# Minibinder variants against NHP2-like protein 1

Target, NHP2-like protein 1: MTEPEVNPKAYPLADAQLTKTLLDLVQQAANYKQLRKGANEATKTLNRGIAEFIVMAADAEPLEIILHLPLLCEDKNVPYVFVRSKQALGRACGVSRPVIACAVTIKEGSQLKPQIQSLQQSIERLLV

Starting binder: MLSEKEVRRAVDDIAELVAIEMWIKKKRPEEFSRKEIFDRAREIDKEEDVGLDATDEEMEELVKEILEKGEEIYDILEELYEEWLRRR

Modelled complex:
């Protein structure tokens, strides 16, 4: 009923089901060394053309410190999405600190490719 | 040892990160001194493990390029942001 207000600039926001799927894949990507954690790391993956998609936290304080990521993603045609909690994203990344942004990276021959592609399609539906 | 291609990529990474910090601070590249740019580029190279590992002499030569690329990137971010806001 009463949901916390989310900054409207944190668009698109994953619903609860997509969030669970995203965070599960992020955790697997970390295990397969297909994850870069942090806003600056995500920026580098976009600049280098190796990002499959970007996940950000809607509760980054202030949100403006990661808003360049949606811009760069649209410029480079990379899917991007927000989840509600930086603590949850940090746990999925395998660290004990909050994470406000991360990138799942391209890896040739990755066993995660089908799940990555499925999530890319889900994210793209949100962006349309 | 970085190849020429890897050096160019590292310089691009540093310039982009510098430009983003300027954009977040809402301060254009012209508002920063060459020393401020030099110092920040050195810090980014180390902190973000960019891997350029430039000497003082090499970085001095690169500061102009970092500024020029930073100005271009800053303008691109401004245009993208204006467009992005319109679509919301």
């Amino acid at each position: 009923m009463t949901e916390p207000e989310v900054n409207p600039k944190a668009y698109p926001l994953a619903d609860a089901q997509l969030t669970k799927t995203l965070l599960d894949l992020v955790q697997q990507a970390a295990n397969y060394k297909q994850l870069r954690k942090g806003a600056n790391e995500a920026t580098k993956t976009l600049n280098r053309g190796i990002a499959e998609f970007i996940v950000m936290a809607a509760d980054a304080e202030p949100l403006e410190i990661i808003l360049h990521l949606p811009l760069l993603c649209e410029d480079k045609n990379v899917p991007y999405v927000f989840v509600r909690s930086k603590q949850a994203l940090g746990r999925a990344c395998g660290v004990s600190r909050p994470v406000i942004a991360c990138a799942v990276t391209i890896k040739e021959g990755s066993q995660l490719k089908p799940q990555i592609q499925s999530l890319q399609q889900s994210i793209e539906r949100l962006l349309v | 040892m970085l190849s020429e291609k890897e050096v160019r990529r590292a310089v691009d990474d540093i310039a982009e990160l510098v430009a983003i910090e300027m954009w977040i601070k809402k301060k254009r590249p012209e508002e920063f001194s060459r020393k401020e740019i030099f110092d920040r580029a050195r810090e980014i190279d180390k902190e973000e493990d960019v891997g350029l590992d430039a000497t003082d002499e090499e970085m001095e030569e690169l500061v102009k390029e970092i500024l020029e690329k930073g100005e271009e990137i800053y303008d691109i971010l401004e245009e993208l942001y204006e467009e992005w806001l319109r679509r919301r």

All structures were predicted, and the rankings were computed from their interfaces rather than measured.

## 1. L77W

Leu77, in the binder's third helix, only grazed target His68, Leu71 and Leu72. With tryptophan there, the design ranked worse than the starting binder, which remained the template for further changes. Trp77 packed against all three residues, but binder Leu80 lost its contacts with target Leu71 and Asp75, suggesting that the large ring displaced a useful neighbour.

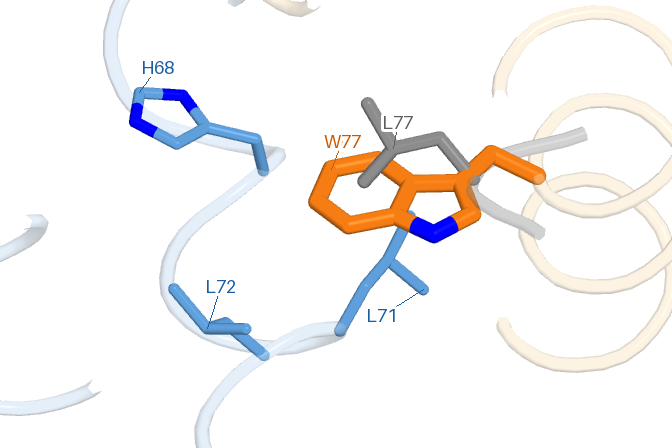
L77W, with the old side chain in gray, the new one in orange, and target His68, Leu71 and Leu72 in blue. These views use one predicted model apiece and draw its polar contacts as dashes; only those that persist from model to model count as bonds in the text.

## 2. I24H+L85K

Ile24 in the binder's first helix rested against target Ile65, while Leu85 in the third brushed target Lys9. The pair ranked worse than the template. His24 kept the Ile65 contact and hydrogen-bonded to target His68 and the Glu64 backbone, while Lys85 found no lasting partner. Binder Leu77 gained target Leu72, and binder Trp84 lost target Pro70. Neither change could be blamed alone.

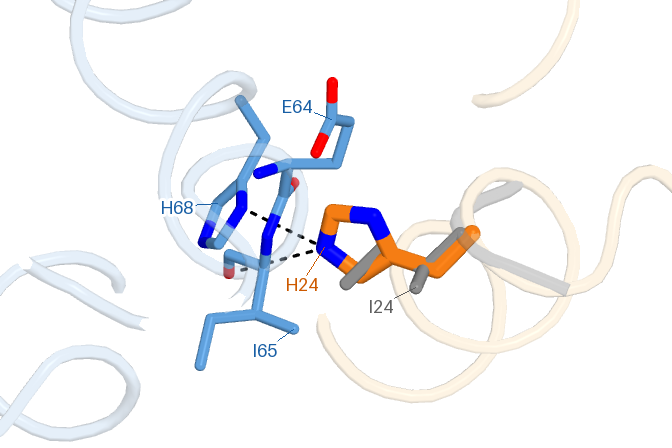
I24H beside target Glu64, Ile65 and His68.

## 3. Y81R

Binder Tyr81, in helix 3, hydrogen-bonded to target Lys9 and lay against Leu71. Arginine ranked worse. It lost the hydrogen bond and scarcely reached Leu71. A flexible, positive side chain was probably a poor substitute for a ring between a leucine and a lysine.

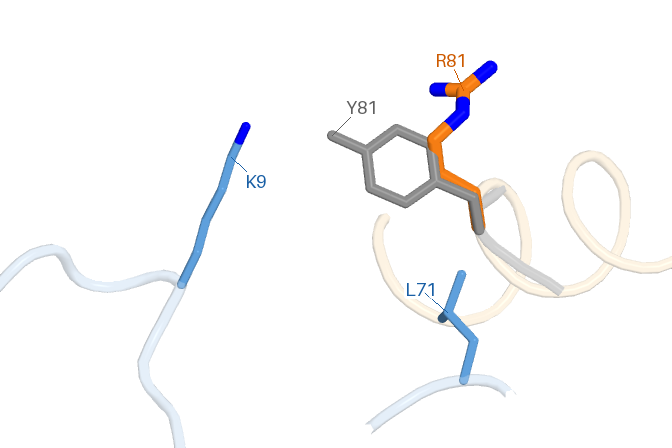
Y81R with target Lys9 and Leu71.

## 4. D13L+L77H

Asp13 in binder helix 1 touched target Lys44, hydrogen-bonded to Asn47 and formed a salt bridge with Arg48. Binder Leu77 skimmed target His68, Leu71 and Leu72. This design ranked far worse, and it could not be placed reliably on the target. Losing the aspartate's polar contacts was a plausible cause, although His77 may have contributed.

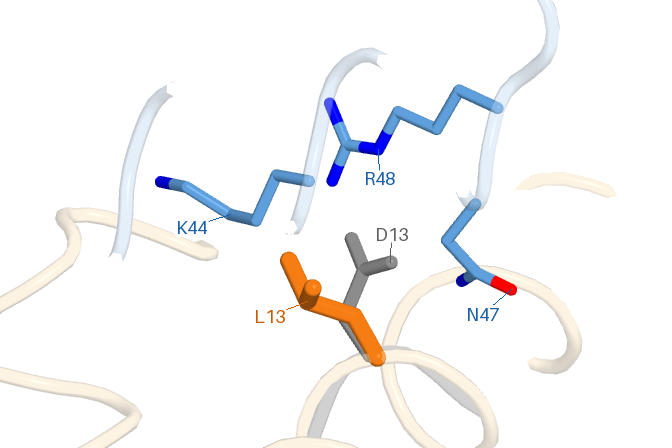
D13L, laid onto the template's pose, with target Lys44, Asn47 and Arg48.

## 5. E16L

Glu16 in binder helix 1 lay against target Thr43 and Asn47. Leucine ranked better, and this design became the template. Leu16 kept both contacts and also reached target Leu72. The glutamate had made no salt bridge, so a nonpolar side chain probably filled the space without the cost of burying a charge.

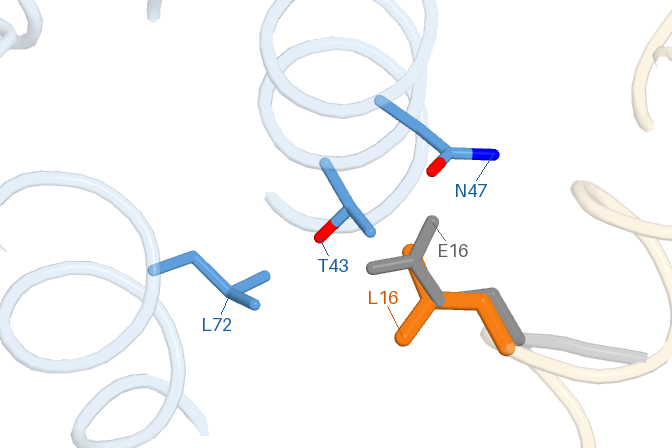
E16L among target Thr43, Asn47 and Leu72.

## 6. L80Y

Binder Leu80, in helix 3, sat against target Leu71 and Asp75. The tyrosine design ranked worse. The new ring kept both contacts, touched target Glu74 and hydrogen-bonded to Asp75, while binder Leu77 gained Leu71. However, binder Arg88 lost its contact with target Lys9 and its hydrogen bond to the Pro8 backbone, which may have outweighed the local gains.

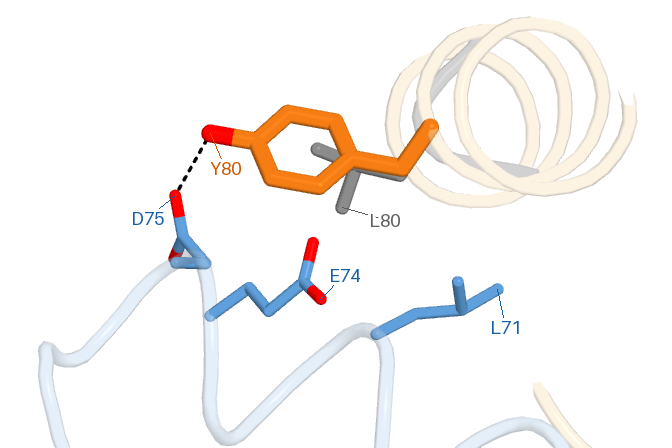
L80Y near target Leu71, Glu74 and Asp75.

## 7. V50F+I76H

Val50, in a binder loop, made only glancing contact with target Lys44 and Arg48, and Ile76 in binder helix 3 had no consistent target partner. Together the changes ranked better, and both entered the template. Phe50 packed against Lys44, and His76 touched and hydrogen-bonded to target Asp75, although a backbone hydrogen bond between binder Glu48 and Lys44 disappeared. The gain could have come from covering the lysine's hydrocarbon stem, from the new polar contact, or from both.

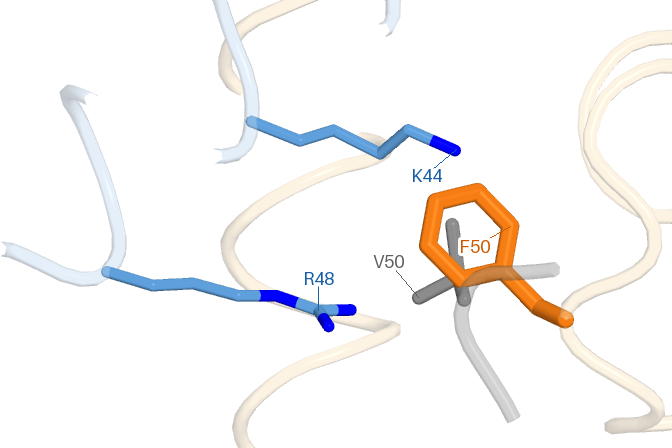
V50F beside target Lys44 and Arg48.

## 8. L16E

Binder Leu16, which contacted target Thr43 and Asn47 in this template, was changed back to glutamate. The design ranked far worse. Glu16 hydrogen-bonded to Asn47 but lost Thr43, and binder His76 no longer packed against target Asp75. As design 5 had suggested, a charge seemed costly here, even with a hydrogen bond in return.

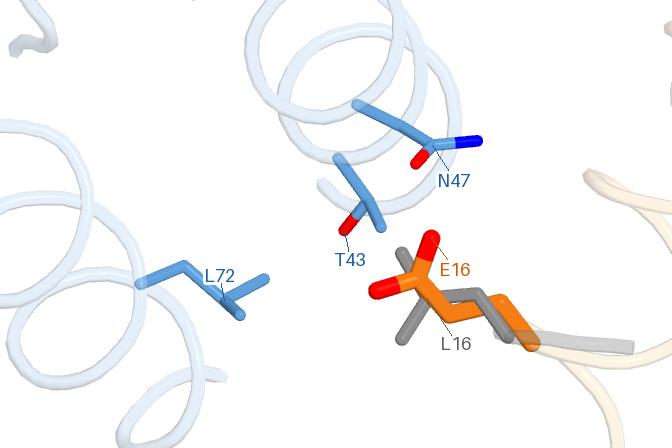
L16E with target Thr43, Asn47 and Leu72.

## 9. I24T

Binder Ile24 leaned on target Ile65. With threonine, the design ranked about the same, and the template kept isoleucine. Thr24 only brushed target Glu64 and Ile65, so close packing at this position appeared to be partly dispensable.

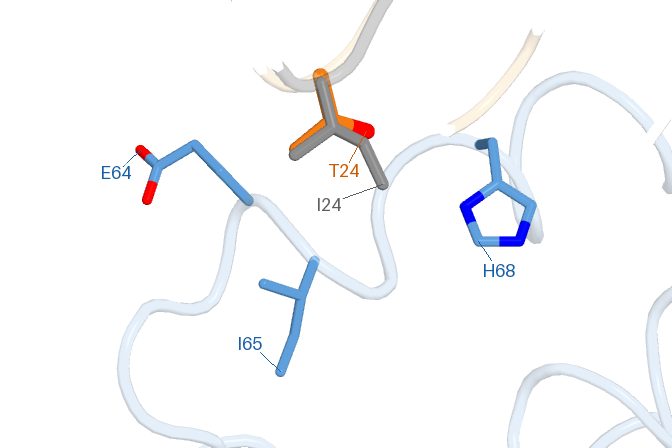
I24T near target Glu64, Ile65 and His68.

## 10. R87K

Arg87, at the end of binder helix 3, formed a salt bridge with target Glu74. Lysine left the ranking essentially unchanged and was not carried forward. It made the same bridge, suggesting that either positive side chain could serve.

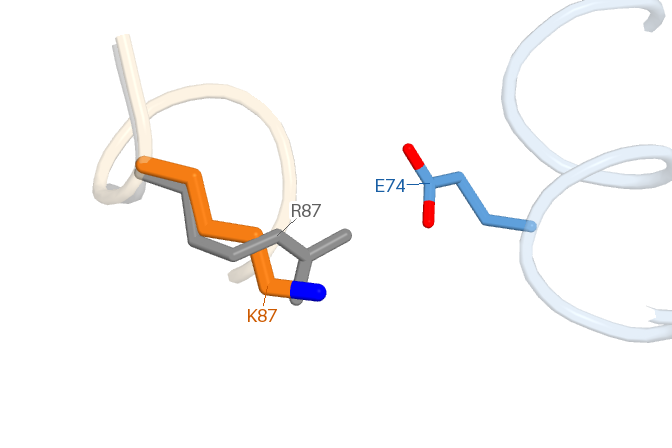
R87K opposite target Glu74.

## 11. L77Y

In this template, binder Leu77 lightly touched target Leu71 and Leu72. Tyrosine ranked worse. Tyr77 pressed against target His68 and Leu71, and binder Leu85 gained target Lys9, but binder Leu80 lost target Asp75. As with tryptophan, an aromatic ring here seemed to make its contacts at Leu80's expense.

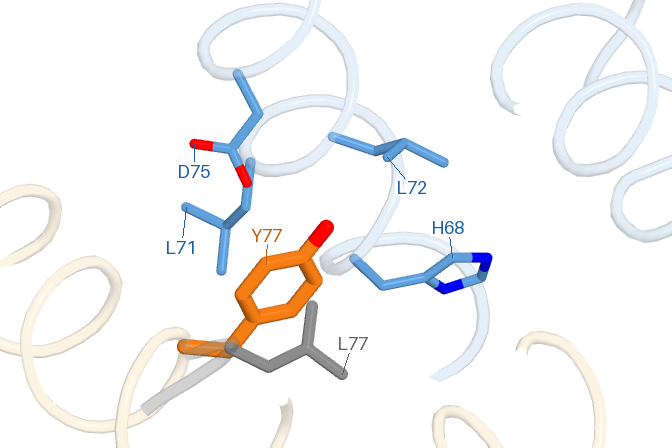
L77Y among target His68, Leu71, Leu72 and Asp75.

## 12. I20Q

Ile20, in binder helix 1, packed against target His68. The change to glutamine ranked worse. Gln20 hydrogen-bonded to target Asn40, Thr43 and His68 and lay against the last two, while binder Leu77 gained target Leu71. The contacts alone did not explain the result. Possibly the new bonds failed to repay the cost of stripping water from the amide.

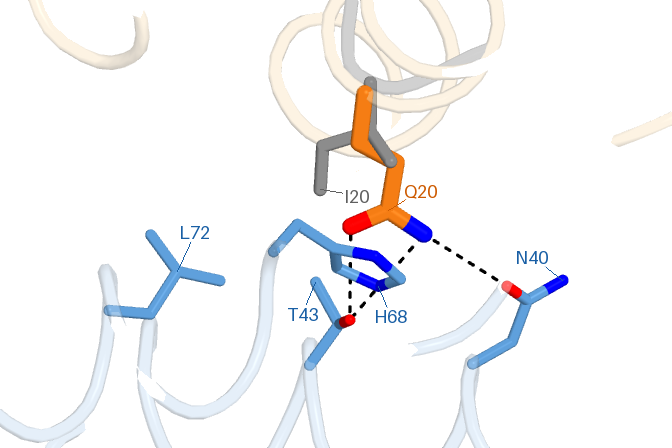
I20Q with target Asn40, Thr43, His68 and Leu72.

## 13. A15I

Ala15, in binder helix 1, had no persistent contact with the target. Isoleucine ranked better and joined the template. Ile15 had no such contact either, so the interface offered no explanation. Improved packing within the binder was one possibility.

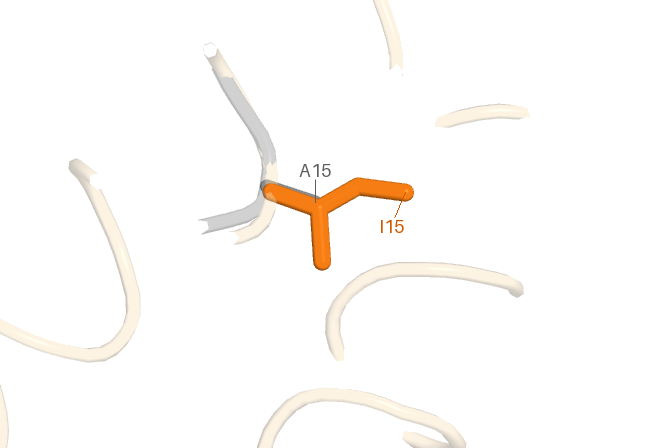
A15I, with no target residue near enough to be drawn.

## 14. L16F

Binder Leu16 rested on target Thr43 and Asn47. With phenylalanine in its place, the design ranked worse. Phe16 kept those contacts and added target Leu72, and binder Leu17 gained target Lys44. Since leucine outranked both glutamate and phenylalanine, the site probably favored a nonpolar side chain of moderate size, and reaching Leu72 was not enough in itself.

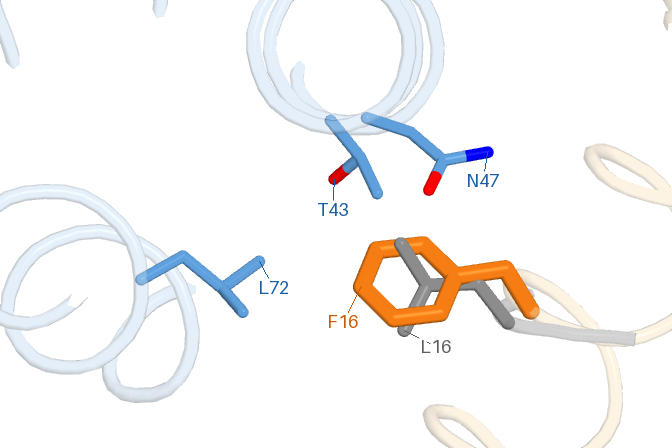
L16F beside target Thr43, Asn47 and Leu72.

## 15. R9L+I24A

On binder helix 1, Arg9 lay against target Arg48 and Ile24 against target Ile65. The double change ranked worse. Leu9 hardly reached Arg48, and Ala24 had no stable target contact. Shortening both side chains probably removed useful packing, but their separate effects could not be told apart.

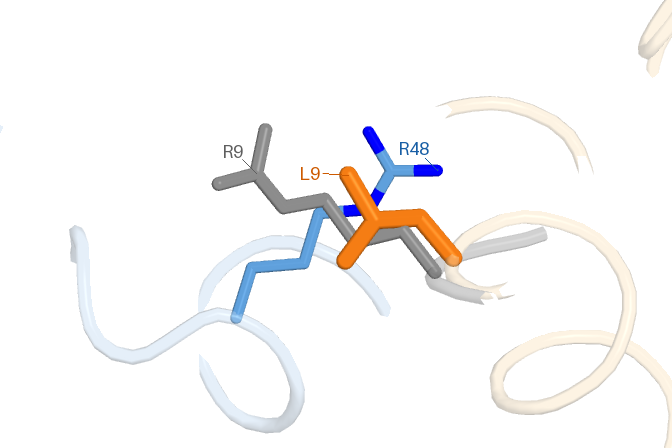
R9L next to target Arg48.

## 16. W84V

Trp84, in binder helix 3, covered target Lys9, Pro70 and Leu71 and hydrogen-bonded to target Tyr80. Valine ranked roughly level with the template and was not kept. Val84 touched target Leu71 and Glu74, while binder Arg88 gained a hydrogen bond to the backbone of target Tyr11. These contacts may have offset the loss of the ring.

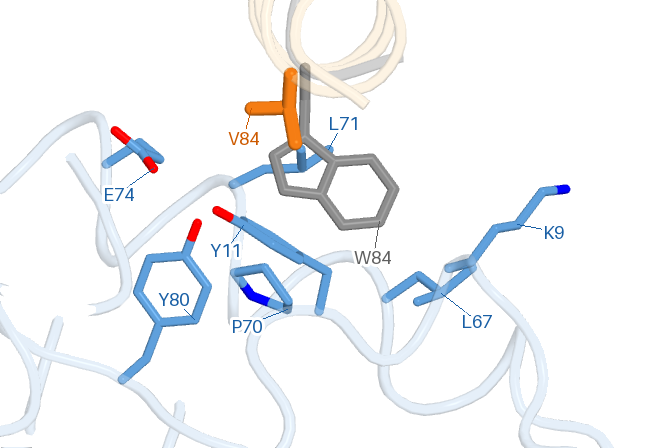
W84V with nearby target residues, including Lys9, Tyr11, Pro70, Leu71, Glu74 and Tyr80.

## The resulting binder

Design 13 was the best overall. It carried A15I+E16L+V50F+I76H, ranked far better than the starting binder and had a confidently predicted interface.

Its sequence: MLSEKEVRRAVDDIILLVAIEMWIKKKRPEEFSRKEIFDRAREIDKEEDFGLDATDEEMEELVKEILEKGEEIYDHLEELYEEWLRRR

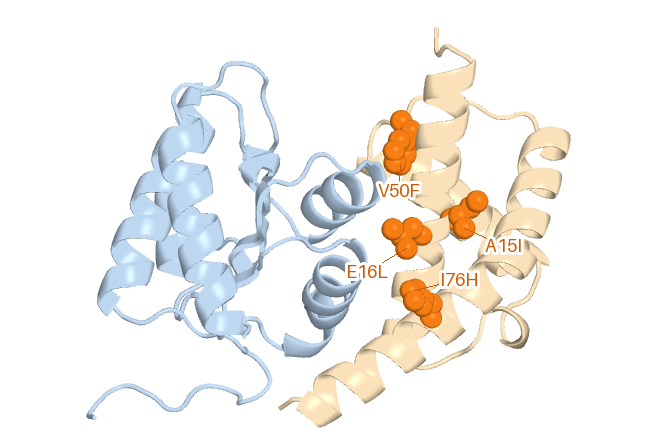
The whole complex, with the target in pale blue, the binder in pale orange and the side chains that differ from the start as orange spheres.

## What the predictions favored

Binder helix 1 carried much of the modelled interface. The predictions favored a medium-sized nonpolar residue at position 16, against target Thr43 and Asn47, and nonpolar Ile20 against target His68. Binder Asp13 supplied polar contacts to target Asn47 and Arg48, with binder Arg9 alongside, though neither was changed alone. Binder Leu17 and Trp23 also packed against the target but were never varied. Position 24 accepted isoleucine or threonine, and position 15 preferred isoleucine to alanine.

On binder helix 3, the predictions favored Leu80 and Tyr81 around target Leu71, with the tyrosine also bonding to target Lys9. Either arginine or lysine at 87 paired with target Glu74, and position 84 tolerated valine as well as tryptophan. Binder Phe50 and His76, facing target Lys44 and Asp75 respectively, were favored as a pair.

The binder changes to avoid were glutamate or phenylalanine at 16, glutamine at 20, large aromatic rings at 77, tyrosine at 80 and arginine at 81, along with the pairs D13L+L77H, I24H+L85K and R9L+I24A. Several of these added contacts or hydrogen bonds and still ranked worse, so the predictions appeared to favor side chains that matched their site in size and polarity and left neighbouring contacts intact.